# Fitting a helical minibinder to the strands of a putative lyase

How does a helix get a grip on a surface made mostly of strands? Our target, a putative lyase, mixes aromatic and aliphatic side chains with charged groups and exposed backbone. A binder has to cover the greasy parts while leaving the polar ones with partners.

Here is the target: MSHENTRVSGCGFHHVAISVRDFDASLAFYTDLLGFKPRVRWQAPPKRAVMLDTGDGNYIEVFEAPDKPEHKDAGNEPWFHIALRCTNLDEVVARVREAGFTVTMEPLSLDIEASDSDEKIPIRIAFFNGPNGESIELFQNEVL

And here is our starting minibinder, 76 residues long: SNKFAGMSRADLRRKIREAKEDIAHAEQRLKDKYEALKNGNLTDELYDLIEFYIGQTKWKKAQAQEDLRQAKEALA

In silico complex, binder last:
Amino acid sequence: MSHENTRVSGCGFHHVAISVRDFDASLAFYTDLLGFKPRVRWQAPPKRAVMLDTGDGNYIEVFEAPDKPEHKDAGNEPWFHIALRCTNLDEVVARVREAGFTVTMEPLSLDIEASDSDEKIPIRIAFFNGPNGESIELFQNEVL
Amino acid sequence: SNKFAGMSRADLRRKIREAKEDIAHAEQRLKDKYEALKNGNLTDELYDLIEFYIGQTKWKKAQAQEDLRQAKEALA
Repeated sequence: MSHENTRVSGCGFHHVAISVRDFDASLAFYTDLLGFKPRVRWQAPPKRAVMLDTGDGNYIEVFEAPDKPEHKDAGNEPWFHIALRCTNLDEVVARVREAGFTVTMEPLSLDIEASDSDEKIPIRIAFFNGPNGESIELFQNEVL
Repeated sequence: SNKFAGMSRADLRRKIREAKEDIAHAEQRLKDKYEALKNGNLTDELYDLIEFYIGQTKWKKAQAQEDLRQAKEALA
């Protein structure tokens, strides 16, 4: 039986974000080889980003970063952040701040688009560090 | 060519209103994002992420501005 989190309402693992030099090659790997499906996207031509549905209601988010260094030494790895879904984002951010952890991006409202239409999905996000320097996002929305 | 050619006058007026609303929304979202860039706790990666979001919002605003221009032209 799964735990019900009462401190972060509606909490669940939402996505892992990566930044990649070759967006088309990464997209082909995740969609053609692994069968993930585009669900929502960011369009900022010439740059792209997409959330790929893994098939279990979770996502890999891929950001196109053509200027990223090729070398895979420390600091150049593609892994960016993890995200937790929630329904009480502002409340959680207040508690994180009160507990003395760094809020690295204050709550921000954004619009992301469906990959297969012009549908806009309003979201609210915030970022903070965990105790080991982890980059953690809260991702609040009603659809994803 | 005009993407709204052939629309009724009522539909054109609706498109004009929707485009104006989209522009105003984008302007508010840009304002929020420029304010977010002032946060002294931003990492380089999160600064770049906000810049990416700004890029998208600017692009969406430009699309709405072009829709507004074309819808007004079609209504004239």

Every structure, and every gain, loss or tie in binding, is a computational estimate rather than a measurement. We compare each variant with the baseline, the best design so far, and mutations are always in the binder.

## N41Y+F52M

Compared with the baseline, N41Y+F52M produces looser predicted binding. The binder's loop residue N41 rests on target T102, while F52, in helix 2, nestles among target W42, A44, K47, R48, A49 and F63. Methionine may fill that pocket less well than a ring, but the variant cannot be placed reliably, and we cannot separate the mutations.

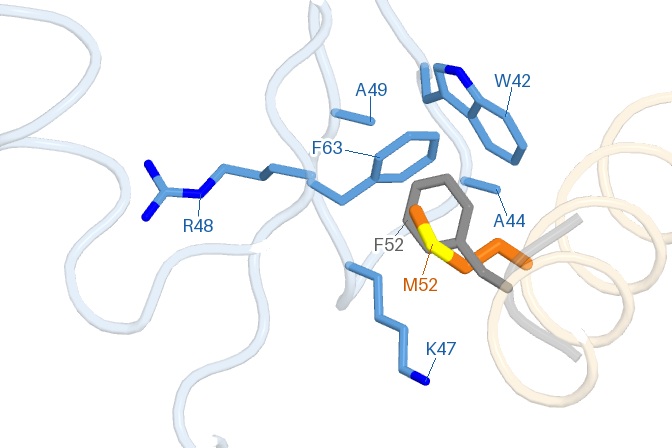
F52M, with the old side chain in gray, the new one in orange, and target W42, A44, K47, R48, A49 and F63 in blue. Only one of the repeated predictions is pictured each time, with dashes for its possible hydrogen bonds; a bond that most other predictions lack is treated as absent in the text.

## D22Y+L46F

For D22Y+L46F, the computed call is about unchanged, so the baseline stays. In helix 1, position 22 trades a salt bridge with target K120 for a hydrogen bond and packing with target E113. In helix 2, position 46 keeps target F80, T104 and F127 but loses M105. Gains and losses, here and elsewhere, may cancel.

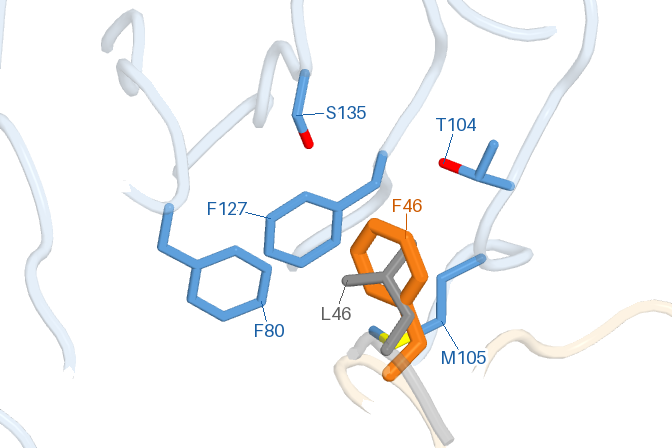
L46F beside target F80, T104, M105 and F127.

## D32M

D32M likely makes this a much looser binder than the baseline. D32, in helix 1, only grazes target L108, yet with methionine there is no dependable model of the complex. The contacts don't explain so large a drop.

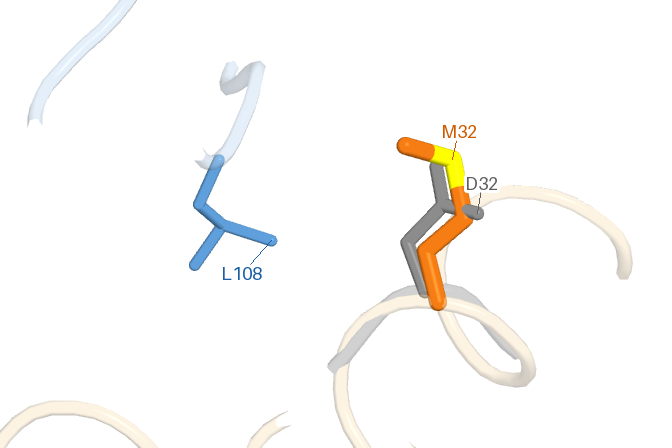
D32M near target L108.

## I50Y

The thing to know about I50Y is that it greatly weakens the predicted interaction. I50, in helix 2, lies against target M105. The variant has no trustworthy placement, so we can only suspect that tyrosine is too bulky here.

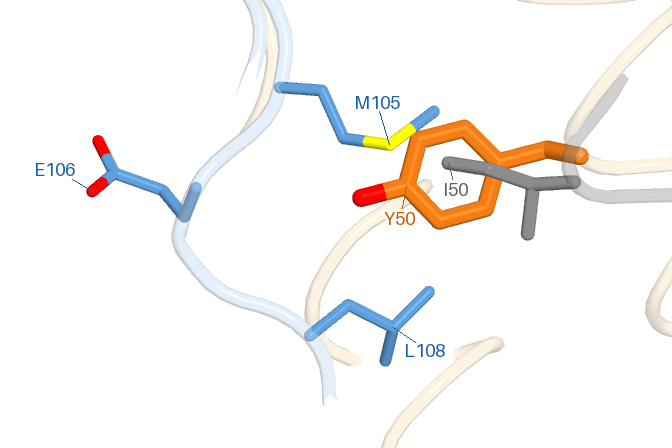
I50Y with target M105, E106 and L108.

## Y53K

The Y53K variant is expected to bind far less tightly than the baseline. Y53, in helix 2, covers target W42, L110 and I125. Lysine would bring a charge into that greasy patch, a plausible cost, though its position remains unresolved.

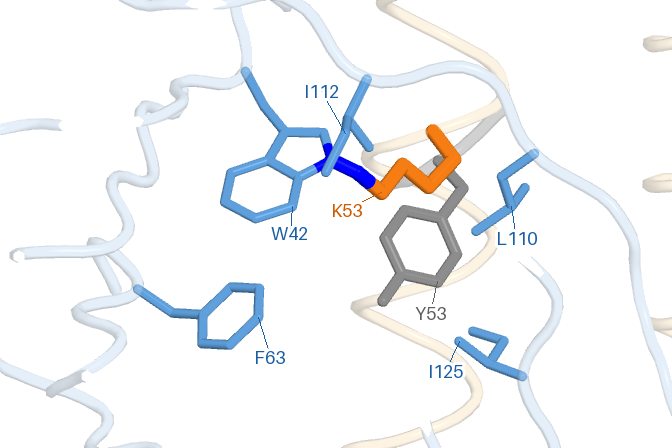
Y53K among target W42, L110 and I125.

## F52I

We can mark F52I as a worse binder, by prediction. No convincing complex emerges, but this time position 52 changes alone. Branched isoleucine probably cannot reproduce the flat ring's fit between target W42 and F63.

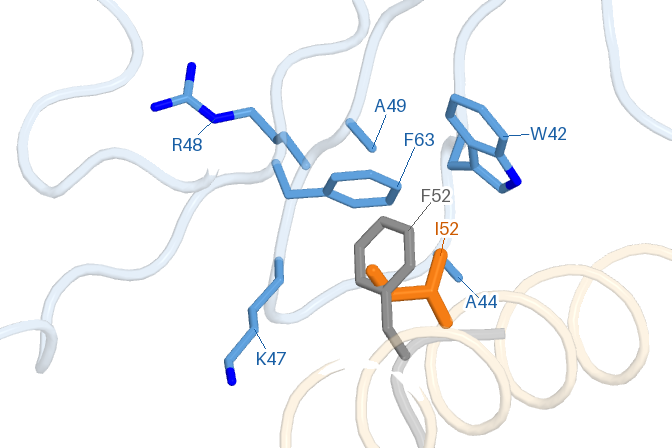
F52I with target W42, A44, K47, R48, A49 and F63.

## A36Y+Y53I

A36Y+Y53I produces far looser modelled binding than the baseline. A36, in helix 1, sits just within reach of target L108. Tyrosine might crowd that spot, and isoleucine at 53 might cover target W42 and L110 poorly. Without a reliable structure, either could be responsible.

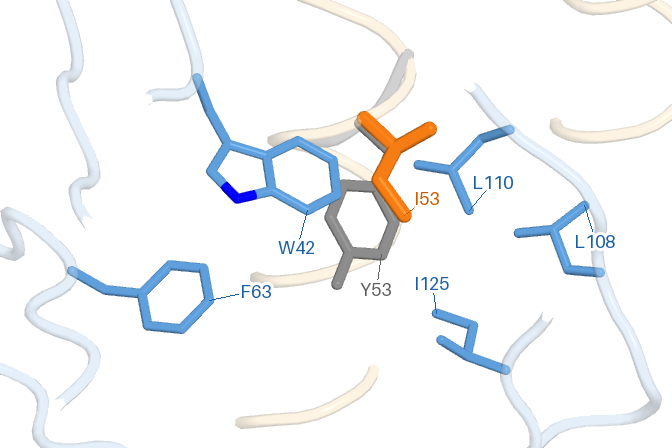
Y53I near target W42, L110 and I125.

## L42V

For L42V, the computed call is weakened binding. The binder's L42 reaches from the loop to target M105. Valine is also greasy but perhaps too short, although the model is too uncertain to show this.

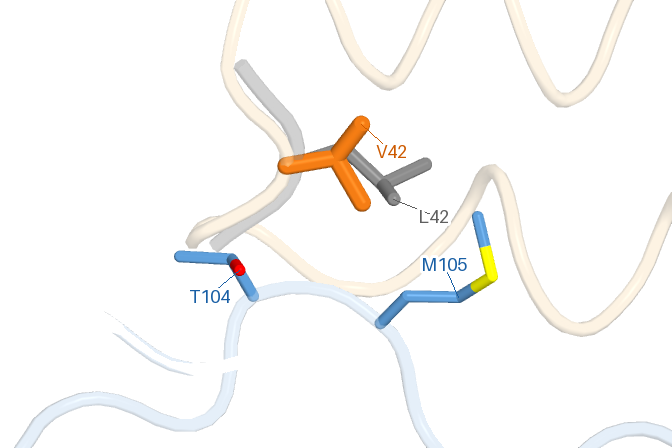
L42V beside target T104 and M105.

## Q56N+W59Y

Q56N+W59Y is predicted to make binding neither appreciably tighter nor looser, so we keep the starting design. Both sit in helix 2. The shorter amide at 56 holds its hydrogen bond to the backbone of target Q43 but loses the one to D111. Tyrosine at 59 still covers target Q43 and P45, and binder K60 picks up the D111 backbone, which may compensate.

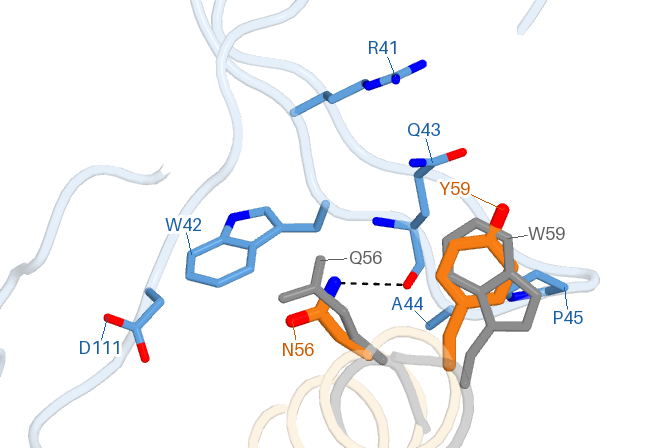
Q56N+W59Y with target W42, Q43, P45 and D111.

## A64V

The thing to know about A64V is that it greatly strengthens the predicted interaction, and it becomes our baseline. Yet neither alanine nor valine at this helix 2 position makes steady contact with the target.

Elsewhere, binder N41 gains a hydrogen bond to the backbone of target V103, binder Y53 gains one to target W42, and binder F52 reaches target Q43, while some other contacts disappear. Valine may adjust the binder's own packing, but that is an inference.

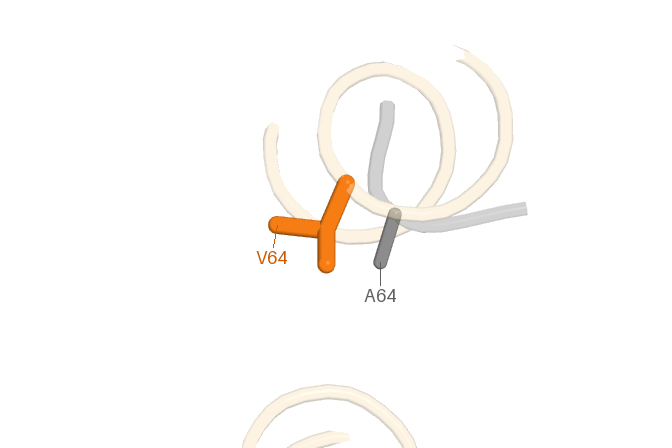
A64V, with no target residue close enough to be drawn.

## L46A+Y53T

The L46A+Y53T variant is expected to bind less tightly than our new baseline. Alanine keeps target M105 but gives up F80, T104 and F127. Threonine still touches target W42 and L110, without the hydrogen bond to W42. Either truncation could account for the loss.

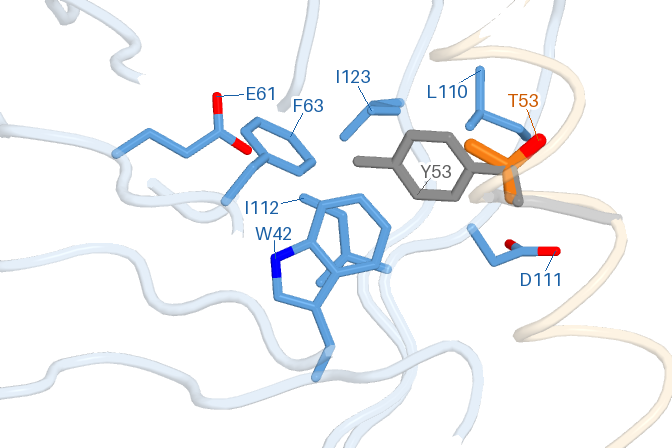
Y53T with target W42, L110 and I112.

## K33M+L46N

K33M+L46N produces tighter predicted binding, and both mutations join A64V in the baseline. In helix 1, lysine only brushes target L108 and L110, whereas uncharged methionine settles onto L110. Asparagine at 46 gives up target F80, keeps M105 and F127, and hydrogen-bonds to T104. An amide plausibly suits this polar spot amid greasy neighbors, but we cannot divide the credit.

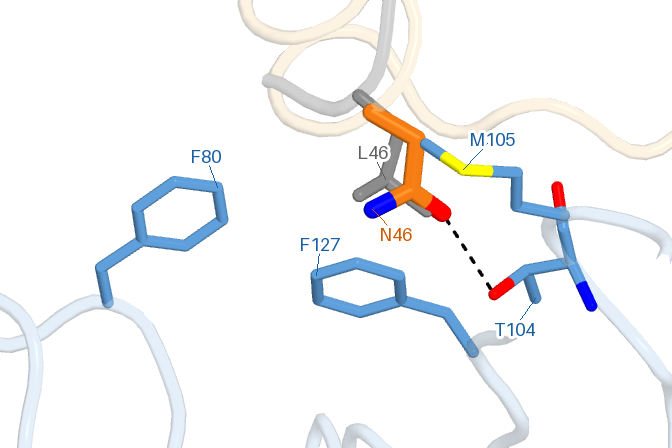
L46N beside target F80, T104, M105 and F127.

## D32L+N46W

For D32L+N46W, the computed call is greatly weakened binding. Leucine, like aspartate, hardly reaches target L108. Tryptophan hydrogen-bonds to the backbone of target T104 but loses F127. Binder A36, L42 and T43 also lose contacts, so the large ring may displace the loop, though D32L could contribute as well.

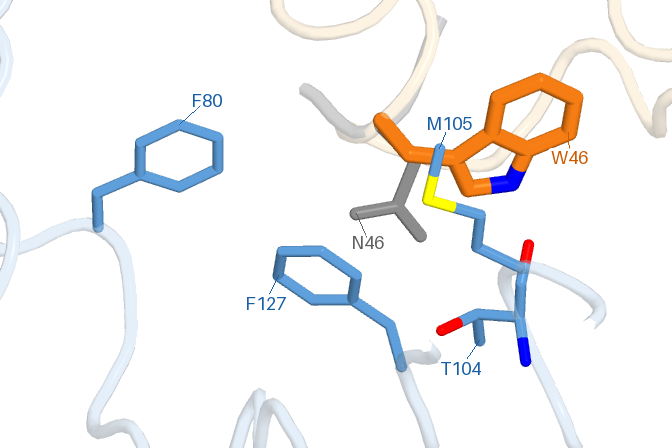
N46W with target F80, T104, M105 and F127.

## H25K+N46M

H25K+N46M makes the binder, by prediction, much looser than the baseline. In helix 1, H25 hydrogen-bonds to target D111, which lysine scarcely reaches despite its opposite charge. Methionine at 46 regains target F80 but forfeits the bond to T104. Extra packing apparently fails to repay the lost polar contacts.

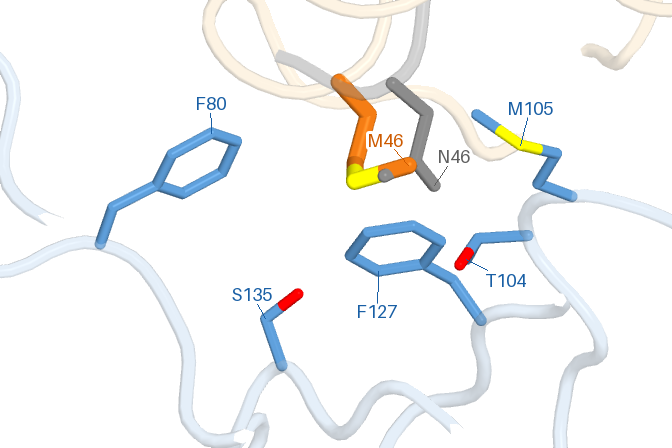
N46M among target F80, T104, M105 and F127.

## M33Q+W59Y

The thing to know about M33Q+W59Y is that it sharply weakens the modelled interaction. Glutamine keeps target L110 and adds L108, while tyrosine keeps target P45 and swaps Q43 for A44. Binder A36, L42 and F52 lose contacts as others gain them. Having seen W59Y in a neutral pair, we might suspect M33Q, but the backgrounds differ.

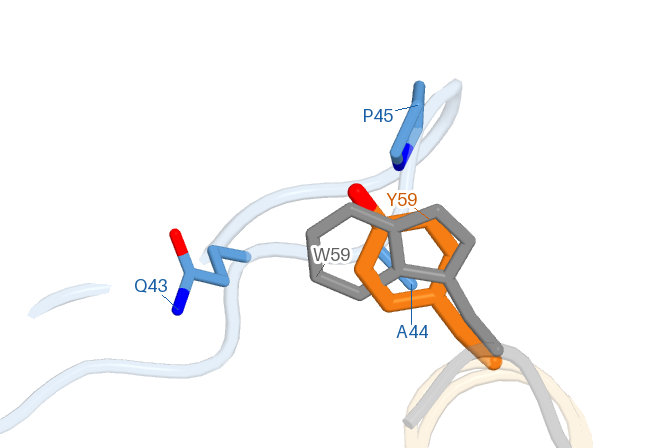
W59Y beside target Q43, A44 and P45.

## I50V+F52Y

The I50V+F52Y variant is expected to bind far less tightly than the baseline. Valine still meets target M105. Tyrosine adds hydrogen bonds to the backbone of target R48 and E64 but leaves Q43 and A44. Meanwhile, binder Q56 loses its bonds to the backbone of target D111 and E113. Accommodating the hydroxyl may shift helix 2, though valine's part is unknown.

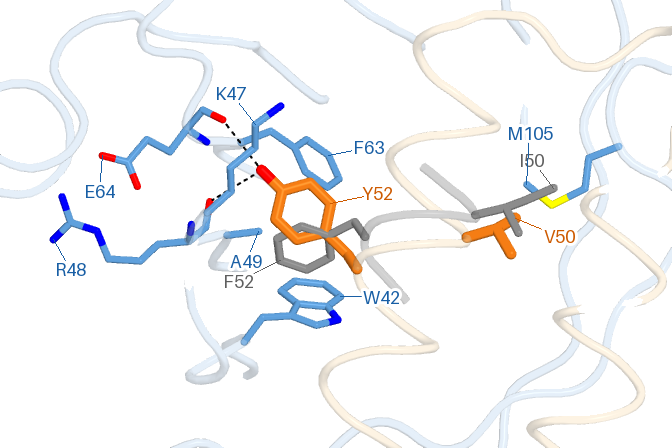
I50V+F52Y with target W42, R48, F63, E64 and M105.

## D32Y

We can mark D32Y as a far worse binder, by prediction. Tyrosine skims target L108 just as aspartate does, so the contacts offer no explanation. Perhaps the aspartate matters within the binder itself.

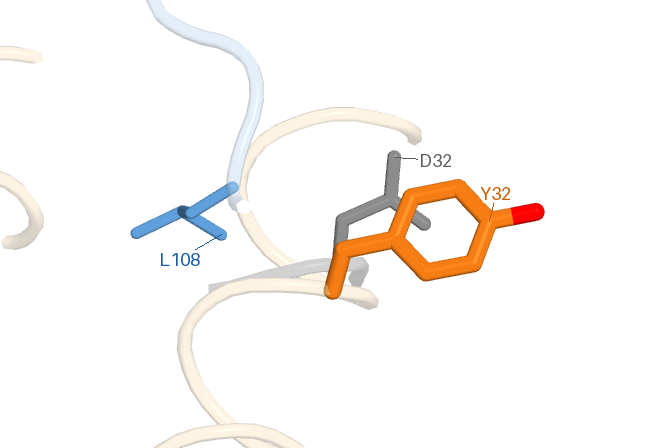
D32Y near target L108.

## K33M+L46N+A64V

The best design overall carries K33M+L46N+A64V. It is predicted to bind far better than the start, with a confidently modelled interface.

Here is its sequence: SNKFAGMSRADLRRKIREAKEDIAHAEQRLKDMYEALKNGNLTDENYDLIEFYIGQTKWKKAQVQEDLRQAKEALA

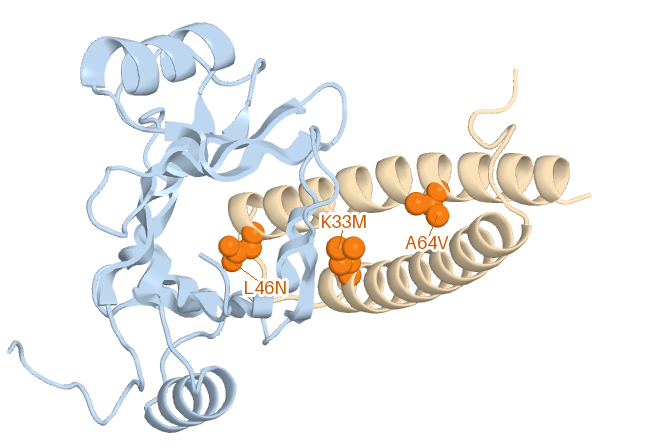
The final complex, with the target in pale blue, the binder in pale orange, and the K33M+L46N+A64V side chains as orange spheres.

So what does this target want? The predictions favor a hydrophobic face on helix 2: phenylalanine at 52 between target W42 and F63, tyrosine at 53 over target L110, and isoleucine at 50, which shares target M105 with the loop's leucine at 42. Binder L49, never varied, and W59 extend that face.

Around it, the favored design makes polar contacts, from binder H25 and R29 to target D111 and from binder Q56 to the target backbone. The predictions also favor methionine at 33 together with asparagine at 46, and valine at 64, away from the interface.

They argue against replacing the aromatics at 52 and 53, shortening 42, or putting a large ring at 50. And they favor keeping aspartate at 32 over a hydrophobic or aromatic residue, however little it touches the target.